# Paired substitutions in a helical minibinder against a Deinococcus sigma-70 region 2 domain

## Starting design and how it sits

The target is an RNA polymerase sigma-70 region 2 domain-containing protein from Deinococcus; the sequence shown may be one domain of it. Region 2 of sigma-70 factors is best known for helping to recognise promoter DNA.

Target sequence: MTQRVDARTDEGLLQGMAQQDAAALMELYRRYGGQSLALARQYGFPEPEQVVEDGFLLLFRSVEGFSRCSLPAAVWIVGMLHRHCYTWSPLRTRPRQSALFLNRFDKSGSDPE

The binder is an 80-residue helical minibinder.

Starting binder sequence: MENVKELLKEFKKIVKEIKKKNPEFAKELDGYEKTLKKYYKKFLKVKKESKSKKEVKREWNILKIYIYFLELRYLRFIAQ

In silico complex, binder last:
């Protein structure tokens, strides 16, 4: 249970999540939850809080993937949450800027061919 | 398994308190309960089939985190 400000960096929180530290996820939710909720509302989700919560649970399940990429922690967190929103959104409500961002995010997380 | 029964009791206690204090918010709890049951079933399957204690702990933590999310949603609702 987090009682005070968690002093770990975002990378430290992701490392903690990889070791099954649930408090690390809750601190990331505290840092990025508001931004993620605003993003989900931009996509027009009828239940944006549910989408955000599912996105953070996806981060918790997927954190091993961070150790295999060379992205900064904040970029990986925001990119994964953005991808989650994009994937589940209706096509006609998807912001054009999001598609362009995710195309760049996907390319930066993998080797160029 | 005893930890799972206590977790479900905690969830039911939270739901009961919310229904008593804020019946209008209680409608969201039906969807939340369905999702929690989905994660609970996933935990049981992983616990039965997985040889990785880390994977079992991960799915257990997912259940706990989801209940914390319910509490945070409720706090935001009553702060309006």
């Amino acid at each position: 249970m987090t009682q005070r400000v968690d002093a770990r960096t975002d990378e430290g929180l992701l490392q903690g999540m990889a070791q099954q530290d649930a408090a690390a996820l809750m601190e990331l939710y505290r840092r990025y939850g508001g931004q993620s909720l605003a993003l989900a509302r931009q996509y027009g989700f009828p239940e944006p809080e549910q989408v955000v919560e599912d996105g953070f649970l996806l981060l918790f399940r997927s954190v091993e993937g961070f150790s295999r990429c060379s992205l900064p922690a904040a970029v990986w967190i925001v990119g994964m949450l953005h991808r989650h929103c994009y994937t589940w959104s209706p096509l006609r409500t998807r912001p054009r800027q999001s598609a362009l961002f995710l195309n760049r995010f996907d390319k930066s997380g993998s080797d160029p061919e | 398994m005893e930890n799972v029964k206590e977790l479900l009791k905690e969830f039911k206690k939270i739901v009961k308190e919310i229904k008593k204090k804020n019946p209008e918010f209680a409608k969201e709890l039906d969807g939340y309960e369905k999702t929690l049951k989905k994660y609970y079933k996933k935990f049981l399957k992983v616990k039965k089939e997985s040889k990785s204690k880390k994977e079992v702990k991960r799915e257990w933590n997912i259940l706990k985190i989801y209940i914390y999310f319910l509490e945070l949603r409720y706090l935001r609702f009553i702060a309006q």

Every structure and every binding outcome below is computed, not measured in an experiment.

In the starting model, binder helices 2 and 3 lie against a mostly helical face of the target. Helix 3 carries most of the contacts. Its Ile62, Ile65 and Phe69 pack on a greasy patch that includes target Leu57 and Phe60, while binder Tyr68 packs on target Met26. Polar contacts surround this patch: binder Lys54 forms a salt bridge with target Glu64, Glu59 with Arg61, and Arg73 with Glu53. From helix 2, binder Tyr39 hydrogen-bonds to target Asp54 and packs on Leu57.

Each candidate below is built from the best design so far.

## Y68P and F69S

Both substitutions fall in helix 3. Binder Tyr68 packs on target Met26, and binder Phe69 packs on target Met26, Tyr29, Glu53 and Leu57.

Evaluated Y68P and F69S. This candidate is predicted to bind far more weakly than the starting design, which remains the reference. The model gives no reliable placement, so new contacts cannot be assigned. A likely reason is that proline disrupts helices and serine is too small and polar to replace a phenylalanine ring, though the pair does not separate the two effects.

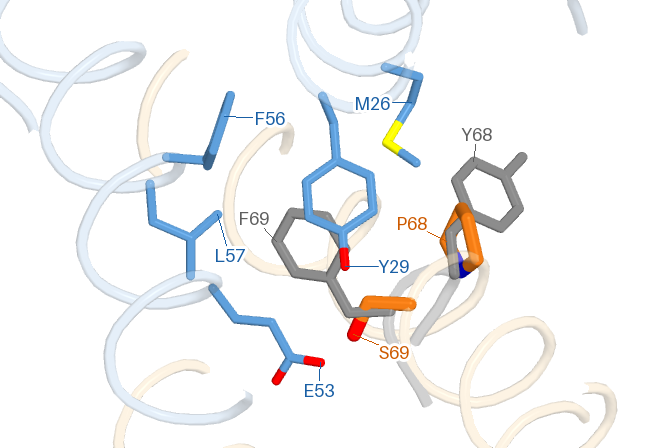
Close-up of Y68P and F69S laid onto the earlier design's pose, with the old side chains gray, the new ones orange, and target residues Met26, Tyr29, Glu53, Phe56 and Leu57 blue. Here and below, any dashes link polar atoms that lie close in one sampled model; some don't hold up in repeat predictions, and the text doesn't count them.

## R58H and N61A

Binder Arg58 packs on target Gln20, Phe60 and Arg61, and its backbone hydrogen-bonds to Gln20. The side chain of binder Asn61 hydrogen-bonds to the backbone of target Gln20 and packs on Phe60.

Provided R58H and N61A are present, the binder's hold on the target is predicted to loosen greatly relative to the best design so far. Neither is kept. The pose is too uncertain to read contacts from. Alanine cannot make the side-chain hydrogen bond of Asn61, which may contribute, but the share of each substitution is unresolved.

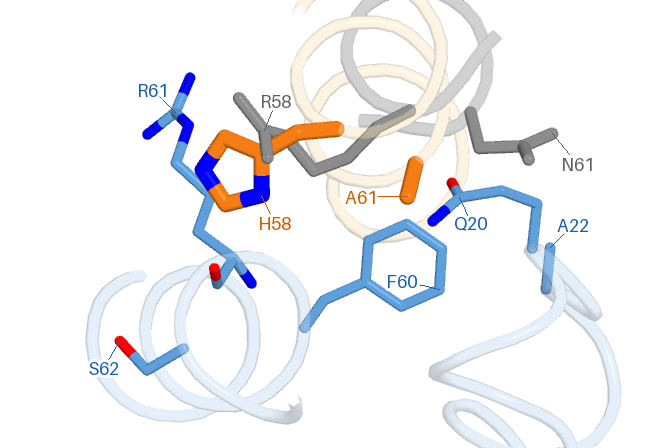
Close-up of R58H and N61A laid onto the earlier design's pose, with target residues Gln20, Ala22, Phe60, Arg61 and Ser62.

## Y66Q and Y68F

Binder Tyr66 hydrogen-bonds to target Gln50 and packs on Leu57. Binder Tyr68, as before, packs on target Met26.

Given Y66Q and Y68F, the variant is expected to surpass the best design so far in binding the target. Both substitutions are carried forward. Gln66 keeps only a slight contact with target Leu57, whereas Phe68 now packs on Met26, Tyr29 and Arg30. The wider packing of a fully nonpolar ring plausibly helps, although the pair leaves the effect of Y66Q unknown.

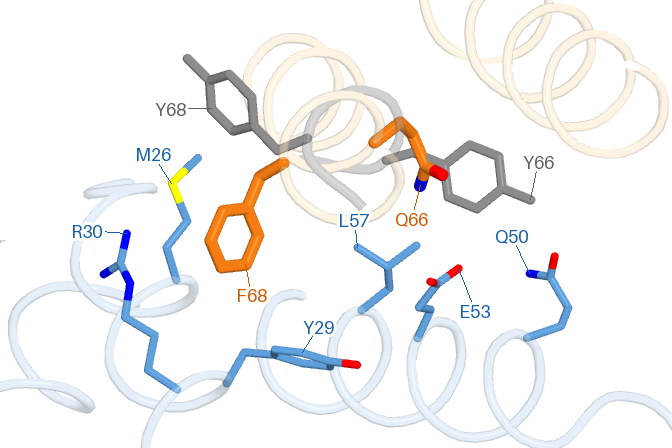
Close-up of Y66Q and Y68F, with target residues Met26, Tyr29, Arg30, Gln50, Glu53 and Leu57.

## I62S and R73F

Binder Ile62 packs on target Leu57, Phe60 and Arg61. Binder Arg73 packs on target Glu49, hydrogen-bonds to Gln50 and forms a salt bridge with Glu53.

If I62S and R73F are made, binding to the target is likely to be much poorer than for the best design so far, which stands unchanged. No dependable pose emerges. Serine offers little nonpolar surface and phenylalanine has no charge to pair with Glu53, so either loss could contribute.

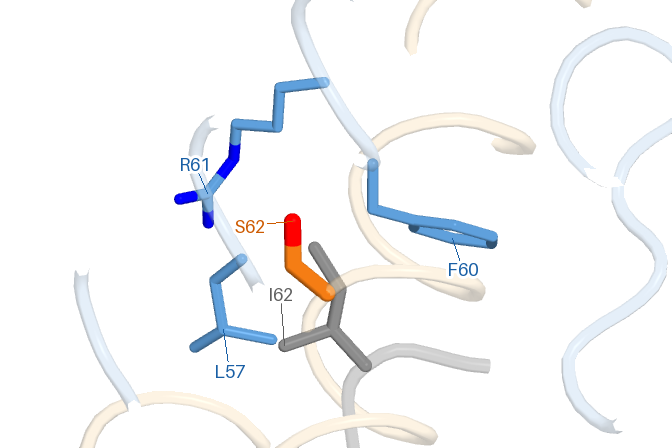
Close-up of I62S laid onto the earlier design's pose, with target residues Leu57, Phe60 and Arg61.

## I65L and R76G

Binder Ile65 packs on target Ala22, Leu25 and Phe60. Binder Arg76, nearer the end of helix 3, hydrogen-bonds to target Tyr29 and packs on Leu37.

Binder with I65L and R76G — computed to be a far weaker hit than the best design so far, so both are dropped. The contacts of the new residues cannot be placed with confidence. Glycine has no side chain with which to replace those of Arg76, a probable cost; whether I65L adds to it is unclear.

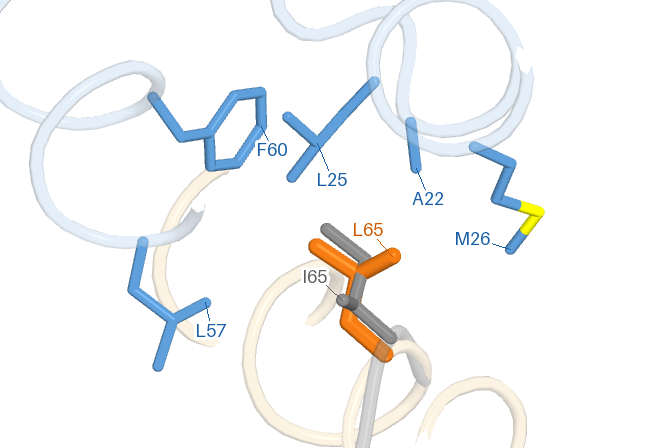
Close-up of I65L, with target residues Ala22, Leu25, Met26, Leu57 and Phe60.

## Y32N and Q66Y

Binder Tyr32, in helix 2, makes only slight contact with target Glu53. Binder Gln66 lies lightly against target Leu57, and Q66Y would restore the starting residue.

Evaluated Y32N and Q66Y. This candidate is predicted to bind far more weakly than the best design so far, and Tyr32 and Gln66 stay. With no trustworthy pose, and such light contacts beforehand, the interface does not explain the size of the drop.

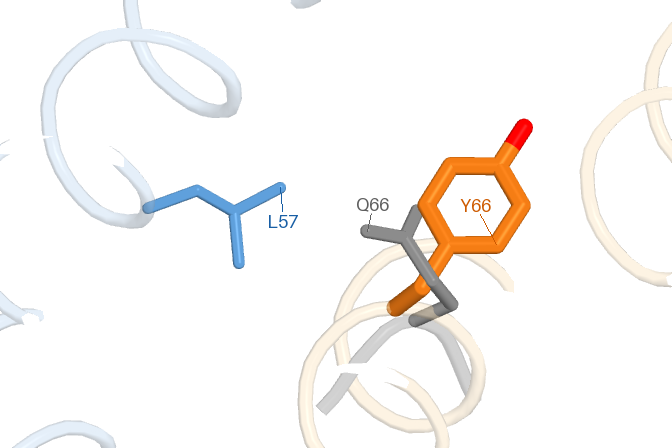
Close-up of Q66Y, with target residue Leu57.

## R58K and E59W

Binder Arg58 packs on target Gln20, Phe60 and Arg61. Its neighbour Glu59 forms a salt bridge with target Arg61.

Provided R58K and E59W are present, the binder's hold on the target is predicted to loosen greatly against the best design so far. Both are discarded. Lys58 still packs on Gln20 and Arg61 but leaves Phe60, and Trp59 makes no steady target contact. Losing the negative charge opposite Arg61 is a reasonable explanation, with R58K as a possible contributor.

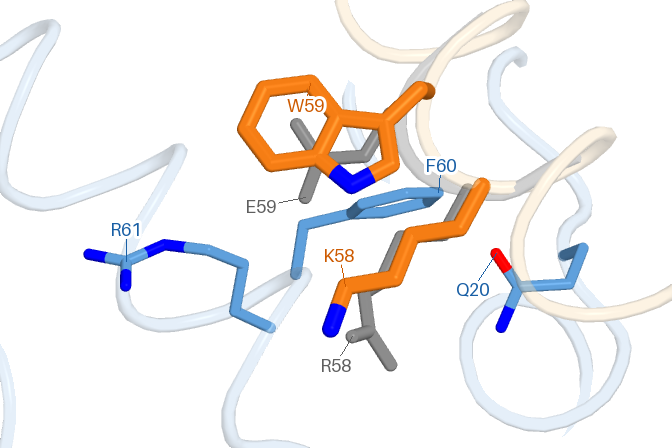
Close-up of R58K and E59W, with target residues Gln20, Phe60 and Arg61.

## E59Y and F68W

Binder Glu59 again pairs with target Arg61. Binder Phe68 packs on target Met26, Tyr29 and Arg30.

Given E59Y and F68W, the variant is expected to fall far short of the best design so far in binding the target. Neither is retained. The pose cannot be relied on. Tyrosine lacks the charge of Glu59, and tryptophan may be too bulky where phenylalanine fits; the two cannot be told apart here.

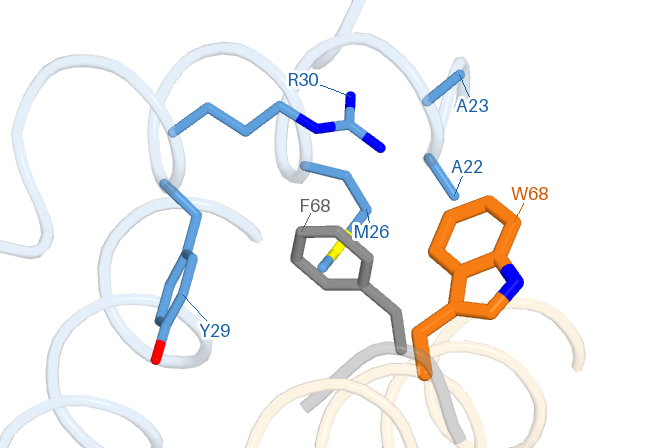
Close-up of F68W, with target residues Ala22, Ala23, Met26, Tyr29 and Arg30.

## Y32F and E71K

Binder Tyr32 has its slight contact with target Glu53. Binder Glu71, in helix 3, has no steady target contact.

If Y32F and E71K are made, binding to the target is likely to be better than for the best design so far, and both are carried forward. Yet neither Phe32 nor Lys71 gains a steady target contact, so the interface offers no explanation for the predicted improvement.

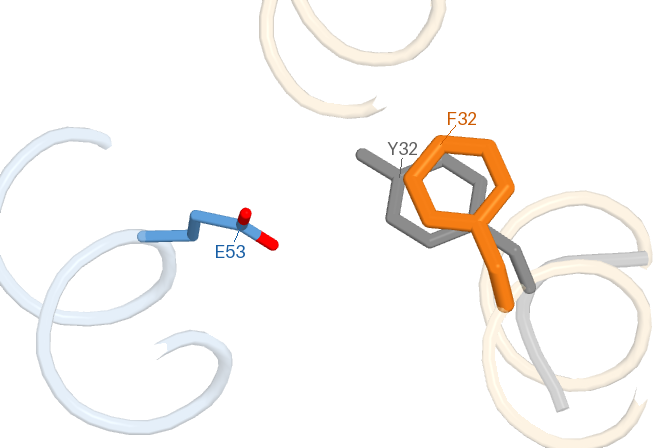
Close-up of Y32F, with target residue Glu53.

## K64F and F68I

Binder Lys64 makes only marginal contact with target Met26. Binder Phe68 packs on Met26, Tyr29 and Arg30.

Binder with K64F and F68I — computed to be a far weaker hit than the best design so far; neither is adopted. Phe64 has no steady contact, and Ile68 keeps Met26 but loses Tyr29 and Arg30. A smaller, nonaromatic side chain at 68 probably covers less of this surface, though K64F may also matter.

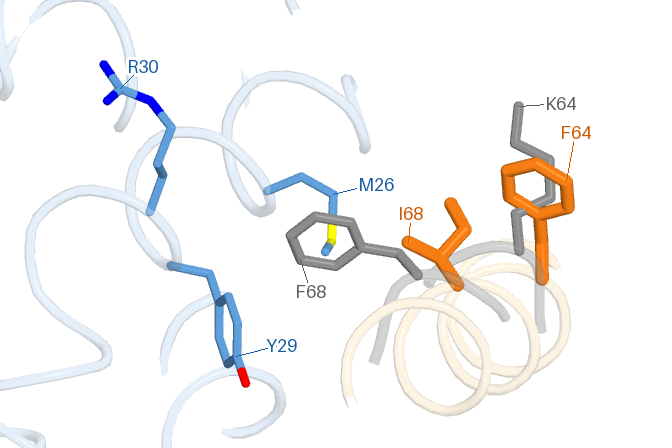
Close-up of K64F and F68I, with target residues Met26, Tyr29 and Arg30.

## K38R and Y39N

Both residues belong to helix 2. Binder Lys38 has no steady target contact, while binder Tyr39 now packs on target Leu57.

Evaluated K38R and Y39N. This candidate is predicted to bind more strongly than the best design so far, and both substitutions are carried forward. Asn39 gives up Leu57 and hydrogen-bonds to target Arg61; Arg38 still touches nothing steadily. The new polar contact may help, but the pair does not isolate it.

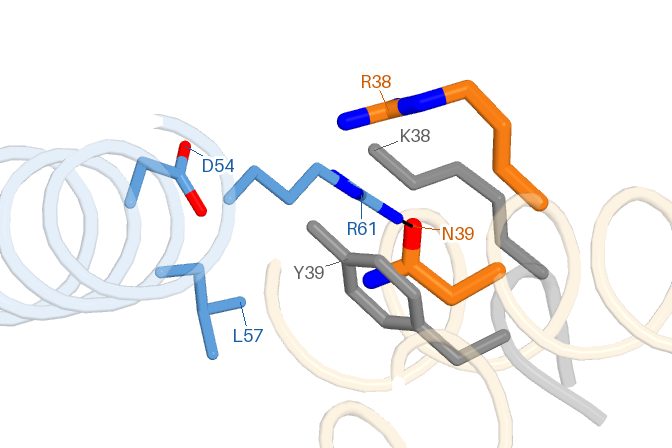
Close-up of K38R and Y39N, with target residues Asp54, Leu57 and Arg61.

## K54R and L75E

The side chain of binder Lys54 hydrogen-bonds to the backbone of target Ala18, packs on Gln20 and forms a salt bridge with Glu64. Binder Leu75 has no steady target contact.

Provided K54R and L75E are present, the binder's hold on the target is predicted to stay about level with the best design so far, so the design is left as it is. Arg54 keeps the Ala18 hydrogen bond but not the other two contacts. That loss would suggest a cost, and the contacts do not show why none appears.

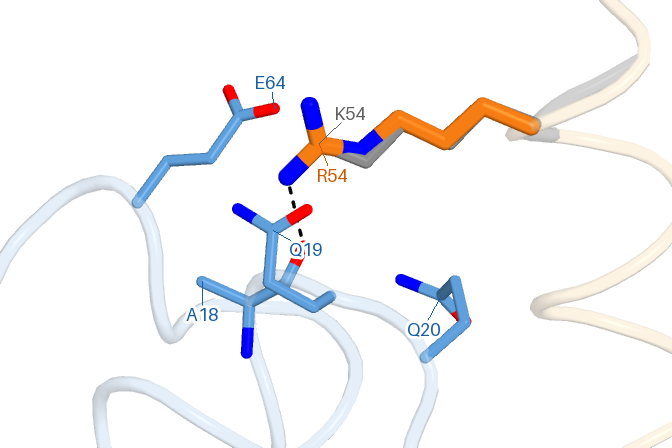
Close-up of K54R, with target residues Ala18, Gln19, Gln20 and Glu64.

## I62F and F69Y

Binder Ile62 packs on target Leu57, Phe60 and Arg61, and binder Phe69 on Tyr29, Glu53 and Leu57.

Given I62F and F69Y, the variant is expected to fall far short of the best design so far in binding the target. Ile62 and Phe69 remain. No firm pose is available. The larger ring at 62 or the added hydroxyl at 69 may fit poorly in this packed region, but the evidence does not say which.

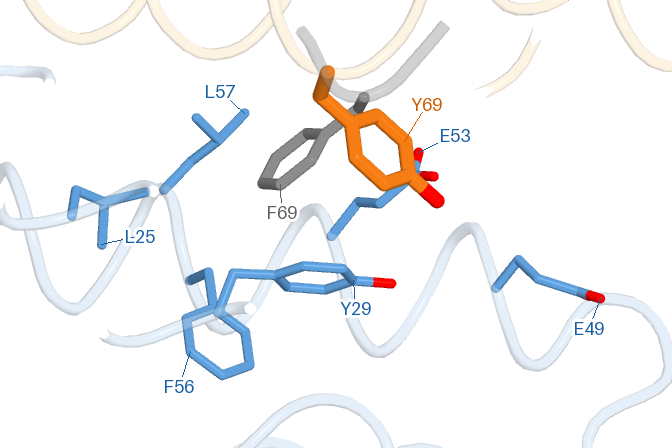
Close-up of F69Y laid onto the earlier design's pose, with target residues Leu25, Tyr29, Glu49, Glu53, Phe56 and Leu57.

## K64G and R73E

Binder Lys64 grazes target Met26. Binder Arg73 packs on target Glu49 and Glu53, hydrogen-bonds to Gln50 and forms a salt bridge with Glu53.

If K64G and R73E are made, binding to the target is likely to be much poorer than for the best design so far, and both are rejected. The placement is unreliable. R73E would set a negative charge near two target glutamates, a likely source of repulsion, while glycine at 64 could also weaken the helix.

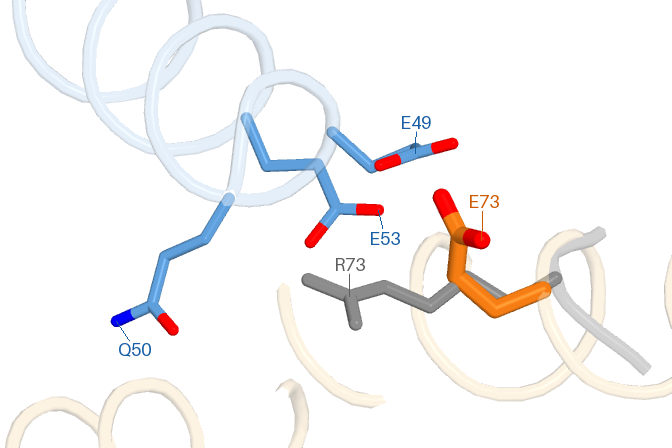
Close-up of R73E, with target residues Glu49, Gln50 and Glu53.

## E28T and G31K

Binder Glu28 has no steady target contact. Binder Gly31, also in helix 2, only skims target Glu47 and Gln50.

Binder with E28T and G31K — computed to be a comparable hit to the best design so far, which is kept. Lys31 packs on Glu47 and Gln50 and forms a salt bridge with Glu47, yet no overall gain is predicted. The contacts alone do not explain why.

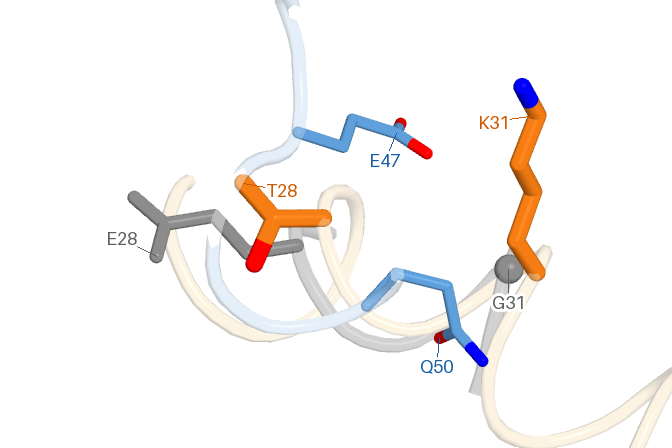
Close-up of E28T and G31K, with target residues Glu47 and Gln50.

## K54R and R58H

Binder Lys54 contacts target Ala18, Gln20 and Glu64 as described above. Binder Arg58 packs on Gln20, Phe60 and Arg61, close to the like charge of Arg61.

Evaluated K54R and R58H. This candidate is predicted to bind about as strongly as the best design so far, and neither substitution is taken up. Arg54 keeps only the Ala18 hydrogen bond. His58 hydrogen-bonds to Gln20 and retains all three packing partners, which may be why the change is tolerated.

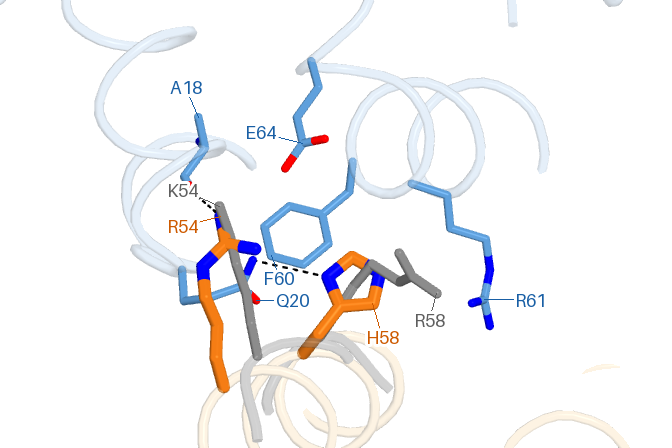
Close-up of K54R and R58H, with target residues Ala18, Gln20, Phe60, Arg61 and Glu64.

## I62L and I65M

Binder Ile62 packs on target Leu57, Phe60 and Arg61. Binder Ile65 packs on Ala22, Leu25, Leu57 and Phe60.

Provided I62L and I65M are present, the binder's hold on the target is predicted to loosen greatly relative to the best design so far. Both isoleucines stay. Leu62 keeps its three partners, but Met65 retains only Leu25 and adds Met26. The lost packing at 65 is the more visible change, though I62L is not cleared of blame.

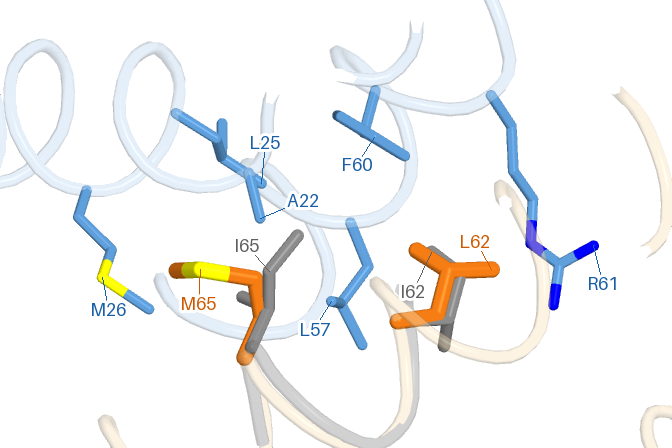
Close-up of I62L and I65M, with target residues Ala22, Leu25, Met26, Leu57, Phe60 and Arg61.

## The best design overall

The best design overall carries Y32F, K38R, Y39N, Y66Q, Y68F and E71K. It is predicted to bind far better than the starting design, through a confidently modelled interface.

Final binder sequence: MENVKELLKEFKKIVKEIKKKNPEFAKELDGFEKTLKRNYKKFLKVKKESKSKKEVKREWNILKIQIFFLKLRYLRFIAQ

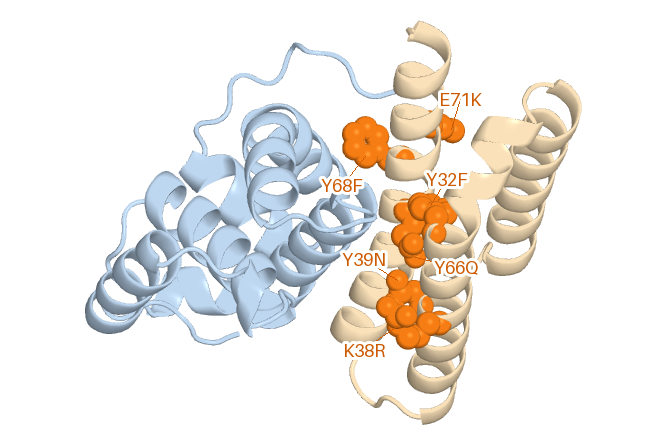
The whole final complex, with the target pale blue, the binder pale orange, and the side chains that differ from the start shown as orange spheres.

## What this target wants from a binder

The predictions favor a helix whose nonpolar side chains cover the patch formed by target Ala22, Leu25, Met26, Tyr29, Leu57 and Phe60. Binder positions 62, 65, 68 and 69 do this work. Isoleucine is favored at 62 and 65, and phenylalanine at 68 and 69; every departure from these residues falls in a pair predicted to be far worse. Even close relatives, such as leucine or methionine at 65, are therefore doubtful.

Around the patch, charge should complement the target. The predictions favor arginine at 73, facing target Glu49 and Glu53, and glutamate at 59, facing Arg61. Asparagine suits 61, where it reaches the backbone of Gln20, and 39, where it meets Arg61. Each of these preferences rests on paired substitutions.

Positions 54 and 58 look more forgiving: arginine at 54 is predicted to be neutral in two pairs, and histidine at 58 in one, though it also appears in a much poorer pair alongside N61A. The gains accompanying Y32F, E71K and K38R have no clear basis in direct contacts. The features to avoid are proline within the contacting helix, small or polar residues in the nonpolar patch, and negative charge facing the target's glutamates. An added salt bridge at the edge, as with G31K, should not be assumed to improve binding.